Scientist: A single tyrosine stands among the charged and hydrophobic residues of a helical site on our target, a PspA/IM30 family protein from unclassified Nitrospirota. The binder is a nanobody, numbered sequentially along its chain.

Target: MMSRFRRFKSDFRTGWAKVRQGTAKVADRSLEEMEFLRLKFQLYKVEDQIKEHLRAAGERAFQLIERKGGGVLEDKEIQDLFRKVDQLKQEEARIRFEMDQIKDQG

Starting nanobody: QVQLQESGGGLVQPGGSLRLSCAASGDISRVDIMGWYRQAPGHQRELVAVKARSGSTVYTESVKGRFTISRDNARKMVYLQMNSLKPEDTAVYYCNATEFPGGDLTGGDERYWGQGTQVTVSS

Predicted complex (target, then binder):
Amino acid sequence: MMSRFRRFKSDFRTGWAKVRQGTAKVADRSLEEMEFLRLKFQLYKVEDQIKEHLRAAGERAFQLIERKGGGVLEDKEIQDLFRKVDQLKQEEARIRFEMDQIKDQG
Amino acid sequence: QVQLQESGGGLVQPGGSLRLSCAASGDISRVDIMGWYRQAPGHQRELVAVKARSGSTVYTESVKGRFTISRDNARKMVYLQMNSLKPEDTAVYYCNATEFPGGDLTGGDERYWGQGTQVTVSS
């Protein structure tokens, strides 16, 4: 079961190595690799934004508990932060889907 | 595993140039991508430039045409030539090395970071 994942990883790395050969097919794979890398770094950016919004929500929730003993789920700022996280998770799913389509074509 | 040490930061006037260097130590045989990120005060760390083992490069839009990344795998070095520097380029610059051990769909990327080098562009 884990060996299938490791073989998939090996095939993926073999594909990147072939891009270094300097032919017309290599040029096509270089464009695919660049697209994959752009998506990967876009994904990192989305993940960092999610982490920041969740950090802010946690900080706000802690303040609400200390001052008022609750009201976390009713707080407008927390609701807005969670809406932003939901939107970013949808974007994360789109990016992961596009990255998967590149691997399936390669 | 992989340790990274940056050098070459400093104070420079707008329009000037700097060359950042990053020395890697340890086993880099599995490192797929090396590159540079930067973080200005009050901002998230952002991609500047990366170079894959294959030679493919990605630059953030604001540095295209001004910055050039190069990589010497035999010497375990990555460099960032920064020309036409602007005040907006002021940040701590971090070297990064990344391994894709499970493929990006399965997670488990290994990311190694240097301690950072300060670049300040000021008149």
């Amino acid at each position: 079961m884990m060996s299938r994942f490791r073989r998939f990883k090996s095939d993926f790395r073999t594909g990147w190595a072939k891009v270094r050969q300097g032919t017309a097919k290599v040029a096509d794979r270089s464009l695919e690799e660049m697209e994959f890398l752009r998506l990967k770094f876009q994904l990192y950016k989305v993940e960092d934004q999610i982490k920041e919004h969740l950090r802010a929500a946690g900080e706000r929730a802690f303040q609400l508990i200390e001052r008022k003993g609750g009201g976390v789920l009713e707080d407008k700022e927390i609701q807005d932060l969670f809406r932003k996280v939901d939107q970013l998770k949808q974007e994360e799913a789109r990016i992961r889907f596009e990255m998967d389509q590149i691997k399936d074509q390669g | 595993q992989v340790q990274l040490q940056e050098s070459g930061g400093g104070l420079v006037q707008p329009g000037g140039s700097l060359r950042l260097s990053c020395a890697a130590s340890g086993d880099i045989s599995r490192v797929d991508i090396m590159g540079w990120y930067r973080q200005a005060p009050g901002h998230q760390r952002e991609l500047v430039a990366v170079k894959a083992r294959s030679g493919s490069t990605v630059y953030t839009e604001s540095v295209k045409g001004r910055f050039t990344i190069s990589r010497d795998n035999a010497r375990k070095m990555v460099y960032l030539q920064m020309n036409s520097l602007k005040p907006e380029d002021t940040a701590v610059y971090y070297c990064n090395a990344t391994e894709f051990p499970g493929g990006d769909l399965t997670g488990g990327d290994e990311r190694y970071w240097g301690q950072g080098t300060q670049v300040t562009v000021s008149s």

What are we judging it by?

Colleague: Every structure and outcome here is computed, with no affinity measured. Initially, the binder's I33 and V58 rest on target L37, while its I33, Y37, L47 and V50 surround target F41. Its CDR3 loop reaches that tyrosine, Y44.

Scientist: Mutations are always in the binder, each mutant built on the running best. Any binding penalty from S54H+D109E?

Colleague: Yes, a predicted penalty. S54 in CDR2 hydrogen-bonds to target E33, and D109 in CDR3 to target Y44. The mutant has no reliable placement; longer side chains may spoil those bonds' geometry.

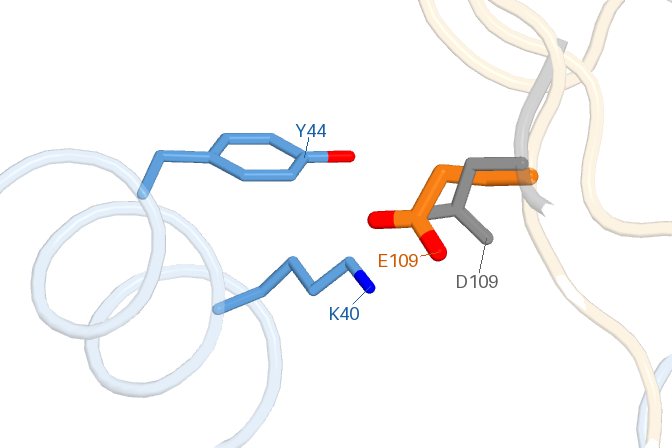
D109E overlaid on the earlier pose near target K40 and Y44, with the old side chain gray, the new orange and target residues blue. In every panel, a dashed line is a polar contact in that particular model; only those that persist from model to model count as bonds in the text.

Scientist: Can S54V+D109S be regarded as beneficial?

Colleague: No, it is predicted to be detrimental, and the pose is again uncertain. Valine lacks the hydroxyl that bonds to target E33, and serine may fall short of target Y44.

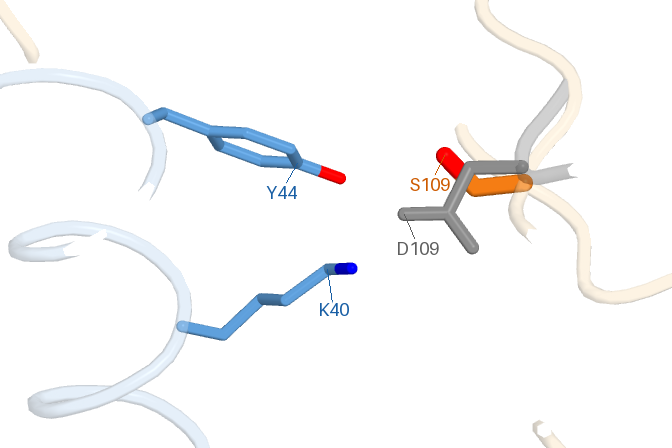
D109S overlaid on the earlier pose near target K40 and Y44.

Scientist: Does D32S+R111I improve binding?

Colleague: No, it is a predicted regression, with no dependable pose. D32 in CDR1 has no stable target contact, but R111 in CDR3 lies against target Y44, which a shorter isoleucine may cover poorly.

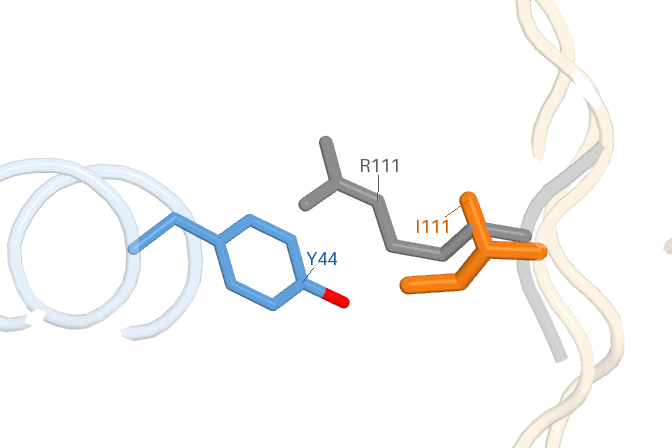
R111I overlaid on the earlier pose beside target Y44.

Scientist: Assume we introduce G103W+D104F. Is binding predicted to drop?

Colleague: Yes, it is. In CDR3, G103 makes no lasting contact and D104 only grazes target K103. The mutant finds no clear position, perhaps because two bulky rings disturb the loop.

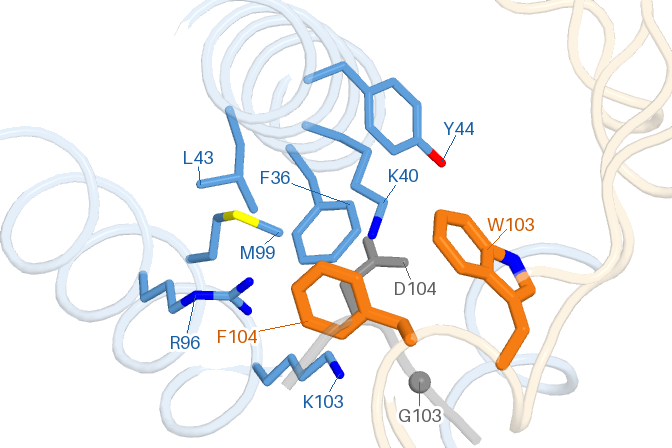
G103W+D104F overlaid on the earlier pose near target F36, K40, Y44 and K103.

Scientist: Is there a binding cost to D32I+T98V?

Colleague: None; it's a predicted gain, and this becomes the running best. I32, like the aspartate, has no stable contact. In CDR3, T98 brushes target Y44, and V98 brushes both F41 and Y44. The pose shifts, bringing binder L105 against target E33 and L37, and binder T106 against target K103. Valine's methyl may suit the rings better than a hydroxyl, but such light contacts explain little, and neither mutation is tested alone.

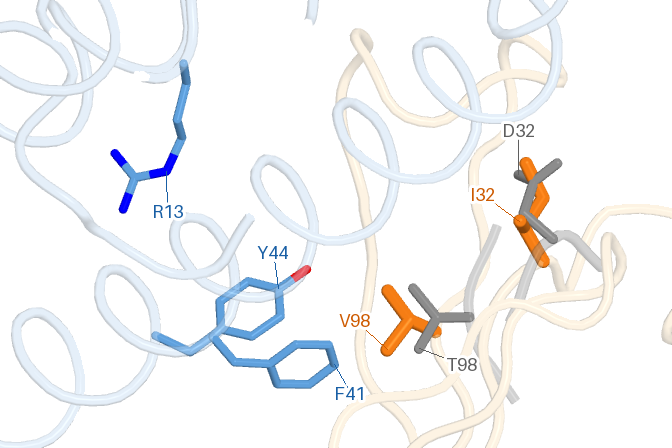
D32I+T98V with target R13, F41 and Y44.

Scientist: With those carried forward, is V58T+R111I beneficial?

Colleague: No, it is predicted to be very detrimental, leaving the placement unresolved. Threonine makes V58, the CDR2 contact with target L37, more polar. R111 now lies against target Y44 and forms a salt bridge with target D48, which isoleucine cannot do.

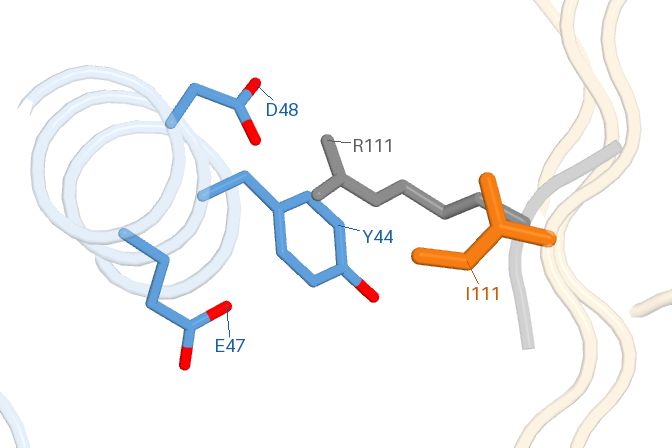
R111I overlaid on the earlier pose near target Y44, E47 and D48.

Scientist: Is L105F+R111N an improvement?

Colleague: No, a large predicted regression, without a trustworthy pose. L105 nestles against target E33, F36 and L37, where a rigid ring may not fit. Asparagine lacks the reach and charge R111 offers target D48.

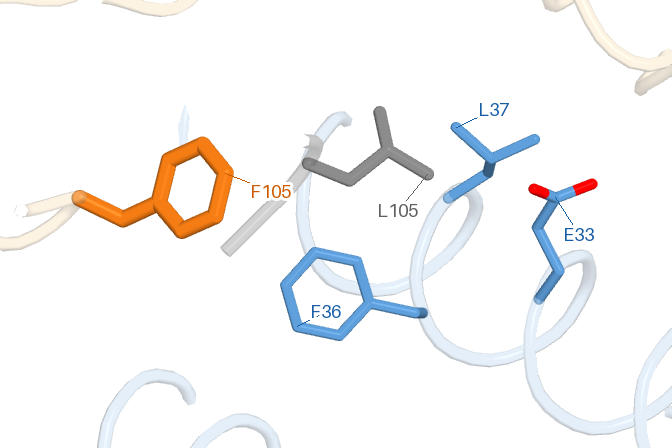
L105F overlaid on the earlier pose near target E33, F36 and L37.

Scientist: Suppose we make I33L+R111H. Should binding drop?

Colleague: Yes, it is predicted to drop steeply, and no firm pose emerges. I33 in CDR1 touches target L37 and F41, and leucine branches differently. Histidine, short and mostly neutral, probably cannot keep the bridge to target D48.

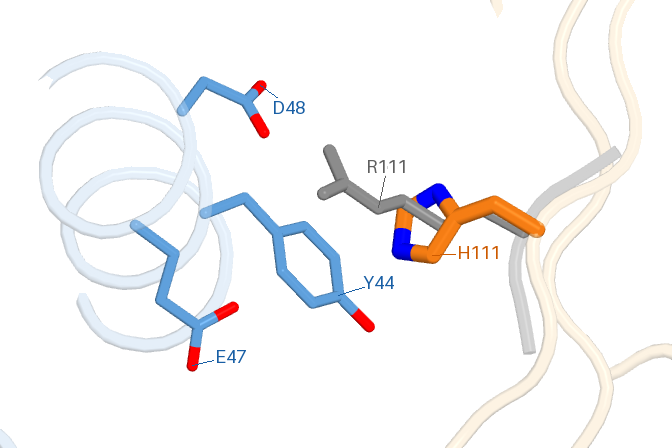
R111H overlaid on the earlier pose near target Y44, E47 and D48.

Scientist: Any penalty from S56T+R111Y?

Colleague: Yes, a heavy predicted one, with the pose in doubt. S56 in CDR2 touches and hydrogen-bonds to target E33; threonine keeps the hydroxyl but adds bulk. Tyrosine could stack with target Y44, yet offers D48 no charge.

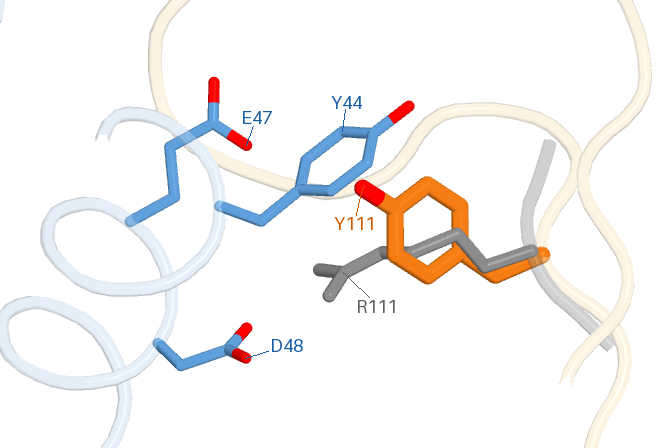
R111Y overlaid on the earlier pose near target Y44, E47 and D48.

Scientist: Does V50I+R111Y help engage the target?

Colleague: No, it is predicted to hurt badly, and the binder has no settled position. V50 in CDR2 meets target F41, where an extra carbon might crowd. The arginine's loss, shared with the previous mutant, could also be enough.

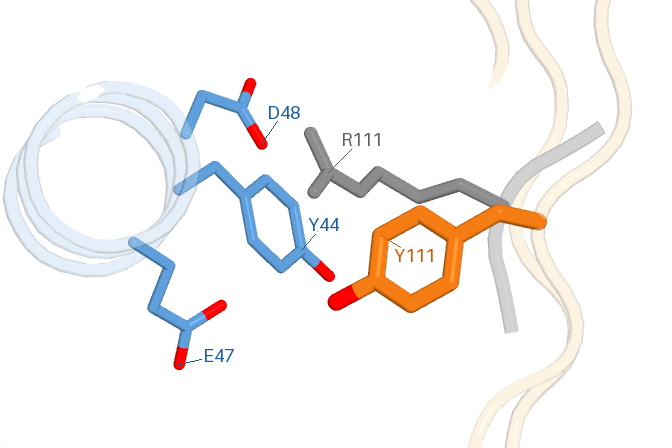
R111Y overlaid on the earlier pose, again with target Y44, E47 and D48.

Scientist: Does S54H+V98M represent an improvement?

Colleague: No, a major predicted regression, lacking a credible pose. Histidine replaces the small serine bonded to target E33, and methionine may be too long where V98 skims target F41 and Y44.

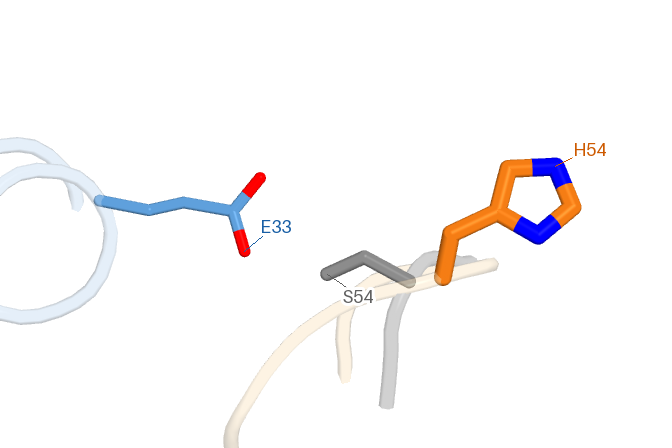
S54H overlaid on the earlier pose beside target E33.

Scientist: With V50D+R111F, is binding expected to fall?

Colleague: Yes, sharply, and the placement is unreliable. Aspartate puts a charge where V50 meets target F41, which is probably costly to bury. Phenylalanine cannot form R111's salt bridge.

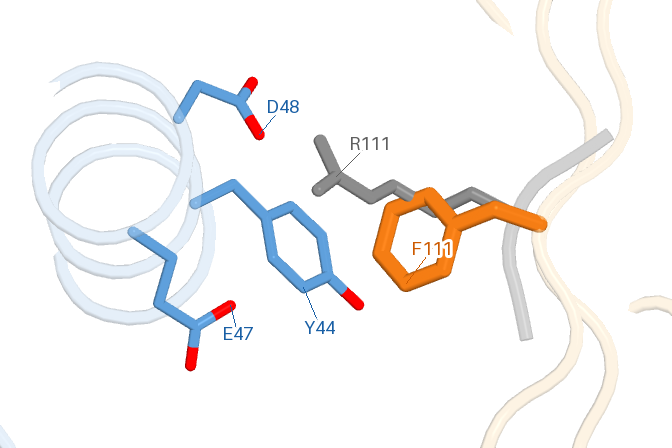
R111F overlaid on the earlier pose near target Y44, E47 and D48.

Scientist: Does A52R+D109S carry a penalty?

Colleague: Yes, a large predicted penalty, with no convincing pose. A52 in CDR2 lightly touches target E33 and L37, perhaps leaving no room for arginine. D109 now salt-bridges to target K40 besides touching and bonding to Y44, and serine removes that charge.

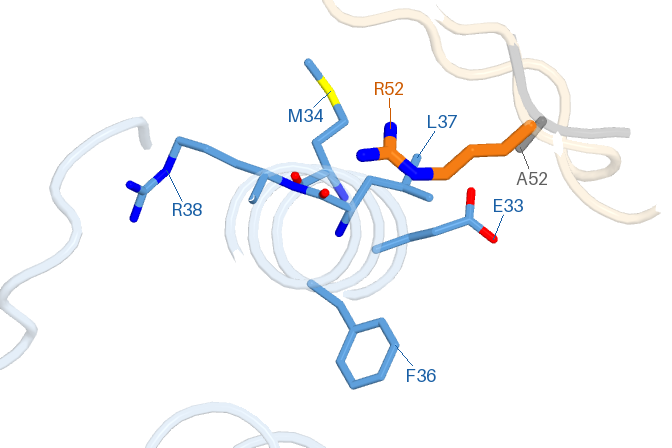
A52R overlaid on the earlier pose near target E33, M34, L37 and R38.

Scientist: Would you call S54K+D109F beneficial?

Colleague: No, it is predicted to be detrimental, and the binder sits differently. Lysine might have paired with target E33, but K54 holds no stable contact. F109 lies against target S30, L31 and M34 instead of K40 and Y44. That hydrophobic contact apparently doesn't repay the lost polar ones.

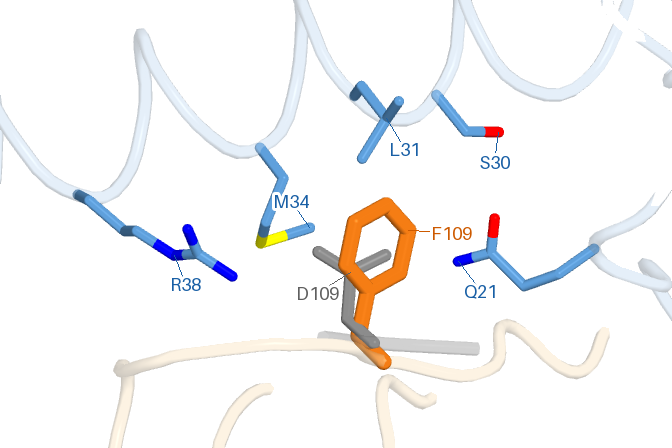
D109F near target S30, L31 and M34, with the old binder overlaid on the new pose.

Scientist: Does V58A+R111K improve on the running best?

Colleague: No, it is a severe predicted regression, with the pose undetermined. Alanine offers target L37 less surface. Lysine keeps the charge for target D48 but lacks arginine's flat end for lying against Y44. Either change could be responsible.

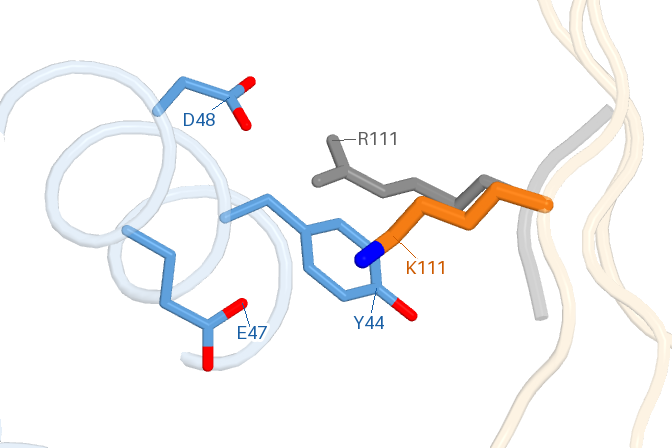
R111K overlaid on the earlier pose near target Y44, E47 and D48.

Scientist: Assume R30G+N96W. Is binding predicted to drop?

Colleague: No, it's predicted to rise greatly, making this the running best. Position 30 in CDR1 has no stable contact before or after. N96, at the base of CDR3, only brushes target F41, whereas W96 lies against target Y44. In the framework, Y37 now touches and hydrogen-bonds to target D48, and Q44 meets target E52. Binder I33 and Y37 leave target F41, and S56 loses its bond to target E33. Tryptophan's broad ring plausibly favors this arrangement, though R30G may contribute.

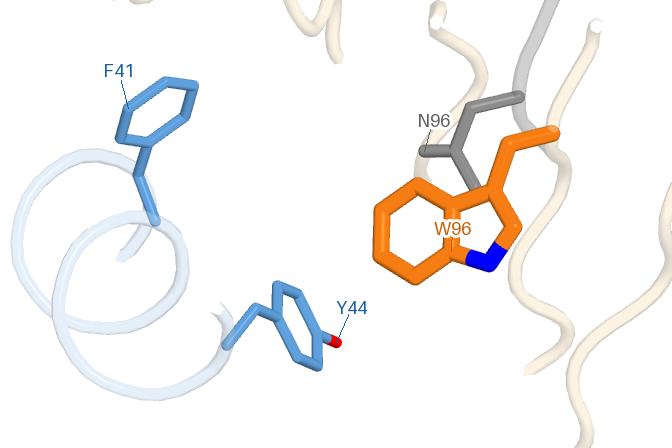
N96W with target F41 and Y44.

Scientist: Keeping both, any penalty from V58E+W96N?

Colleague: Yes, a large predicted one, and the pose becomes uncertain. V58 now touches target L37, R38 and F41; glutamate could pair with R38 but brings charge beside two hydrophobic residues. Restoring asparagine also removes the ring against target Y44, so tryptophan's effect isn't isolated.

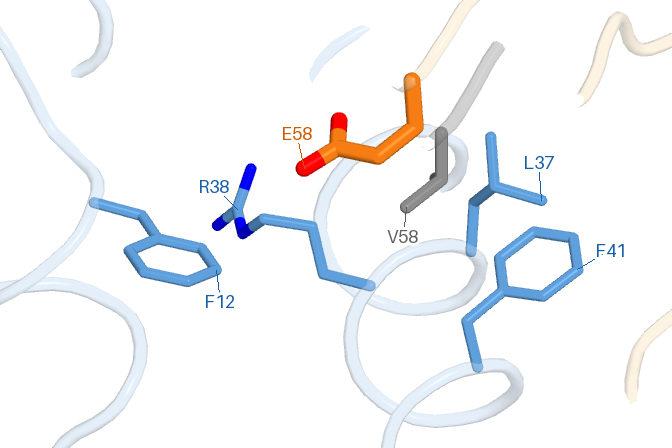
V58E with target F12, L37, R38 and F41.

Scientist: Can L105R+R111Q be considered beneficial?

Colleague: No, it is predicted to be strongly detrimental. L105 touches target F36, and its backbone bonds to target K40. R105 instead salt-bridges to target D100 and D104, and touches and backbone-bonds to target K103. Q111 merely grazes target Y44, losing the arginine's bridge, by now to E47. Binder V98 settles against target Y44, but T106 leaves target F36 and K103. The new salt bridges apparently don't cover these losses.

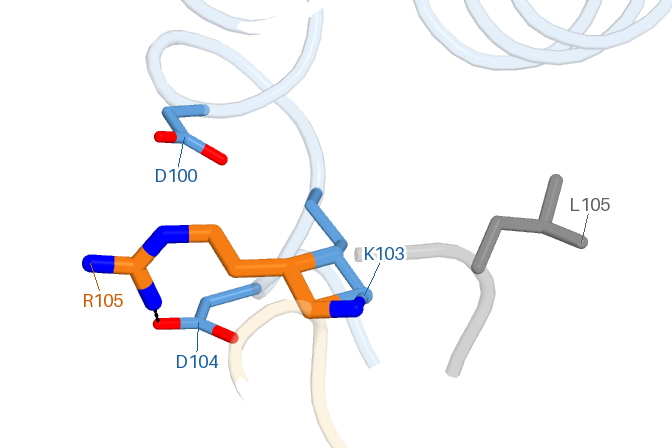
L105R near target D100, K103 and D104, with the old binder overlaid on the new pose.

Scientist: Which design is best overall?

Colleague: The one carrying R30G+D32I+N96W+T98V. It is predicted to bind far better than the start, though its modelled interface is only moderately confident.

Final nanobody: QVQLQESGGGLVQPGGSLRLSCAASGDISGVIIMGWYRQAPGHQRELVAVKARSGSTVYTESVKGRFTISRDNARKMVYLQMNSLKPEDTAVYYCWAVEFPGGDLTGGDERYWGQGTQVTVSS

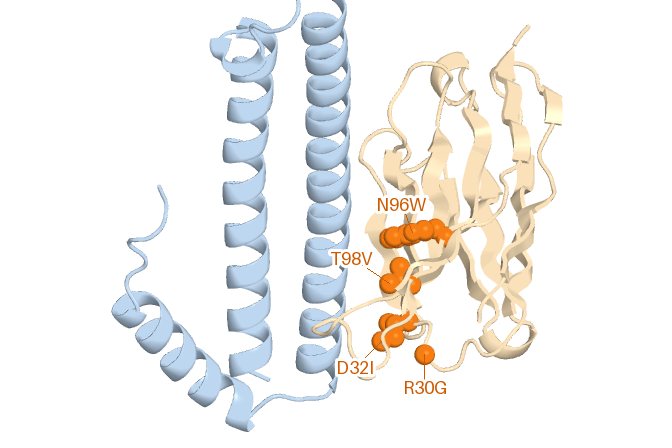
The final complex, target pale blue and binder pale orange, with side chains that differ from the start as orange spheres.

Scientist: So what does this target want?

Colleague: The predictions favor hydrophobic cover for target L37 and F41, shared among binder I33, L47, V50, A52 and V58. Around target Y44 they favor a large aromatic at binder 96, aspartate at 109 for a hydrogen bond, and arginine at 111, which also pairs with target E47. Binder F100 meets target K40, while L105 and T106 cover target F36. Polar partners complete the interface: binder S54 for target E33, T60 for K45, and Y37 and R45 for D48.

The predictions disfavor charge at binder 50 or 58, bulk at 52 or 54, and replacing D109 or R111, even though R111 sits near the target's like-charged K51. All these mutations come in pairs, so each single-position preference remains an inference.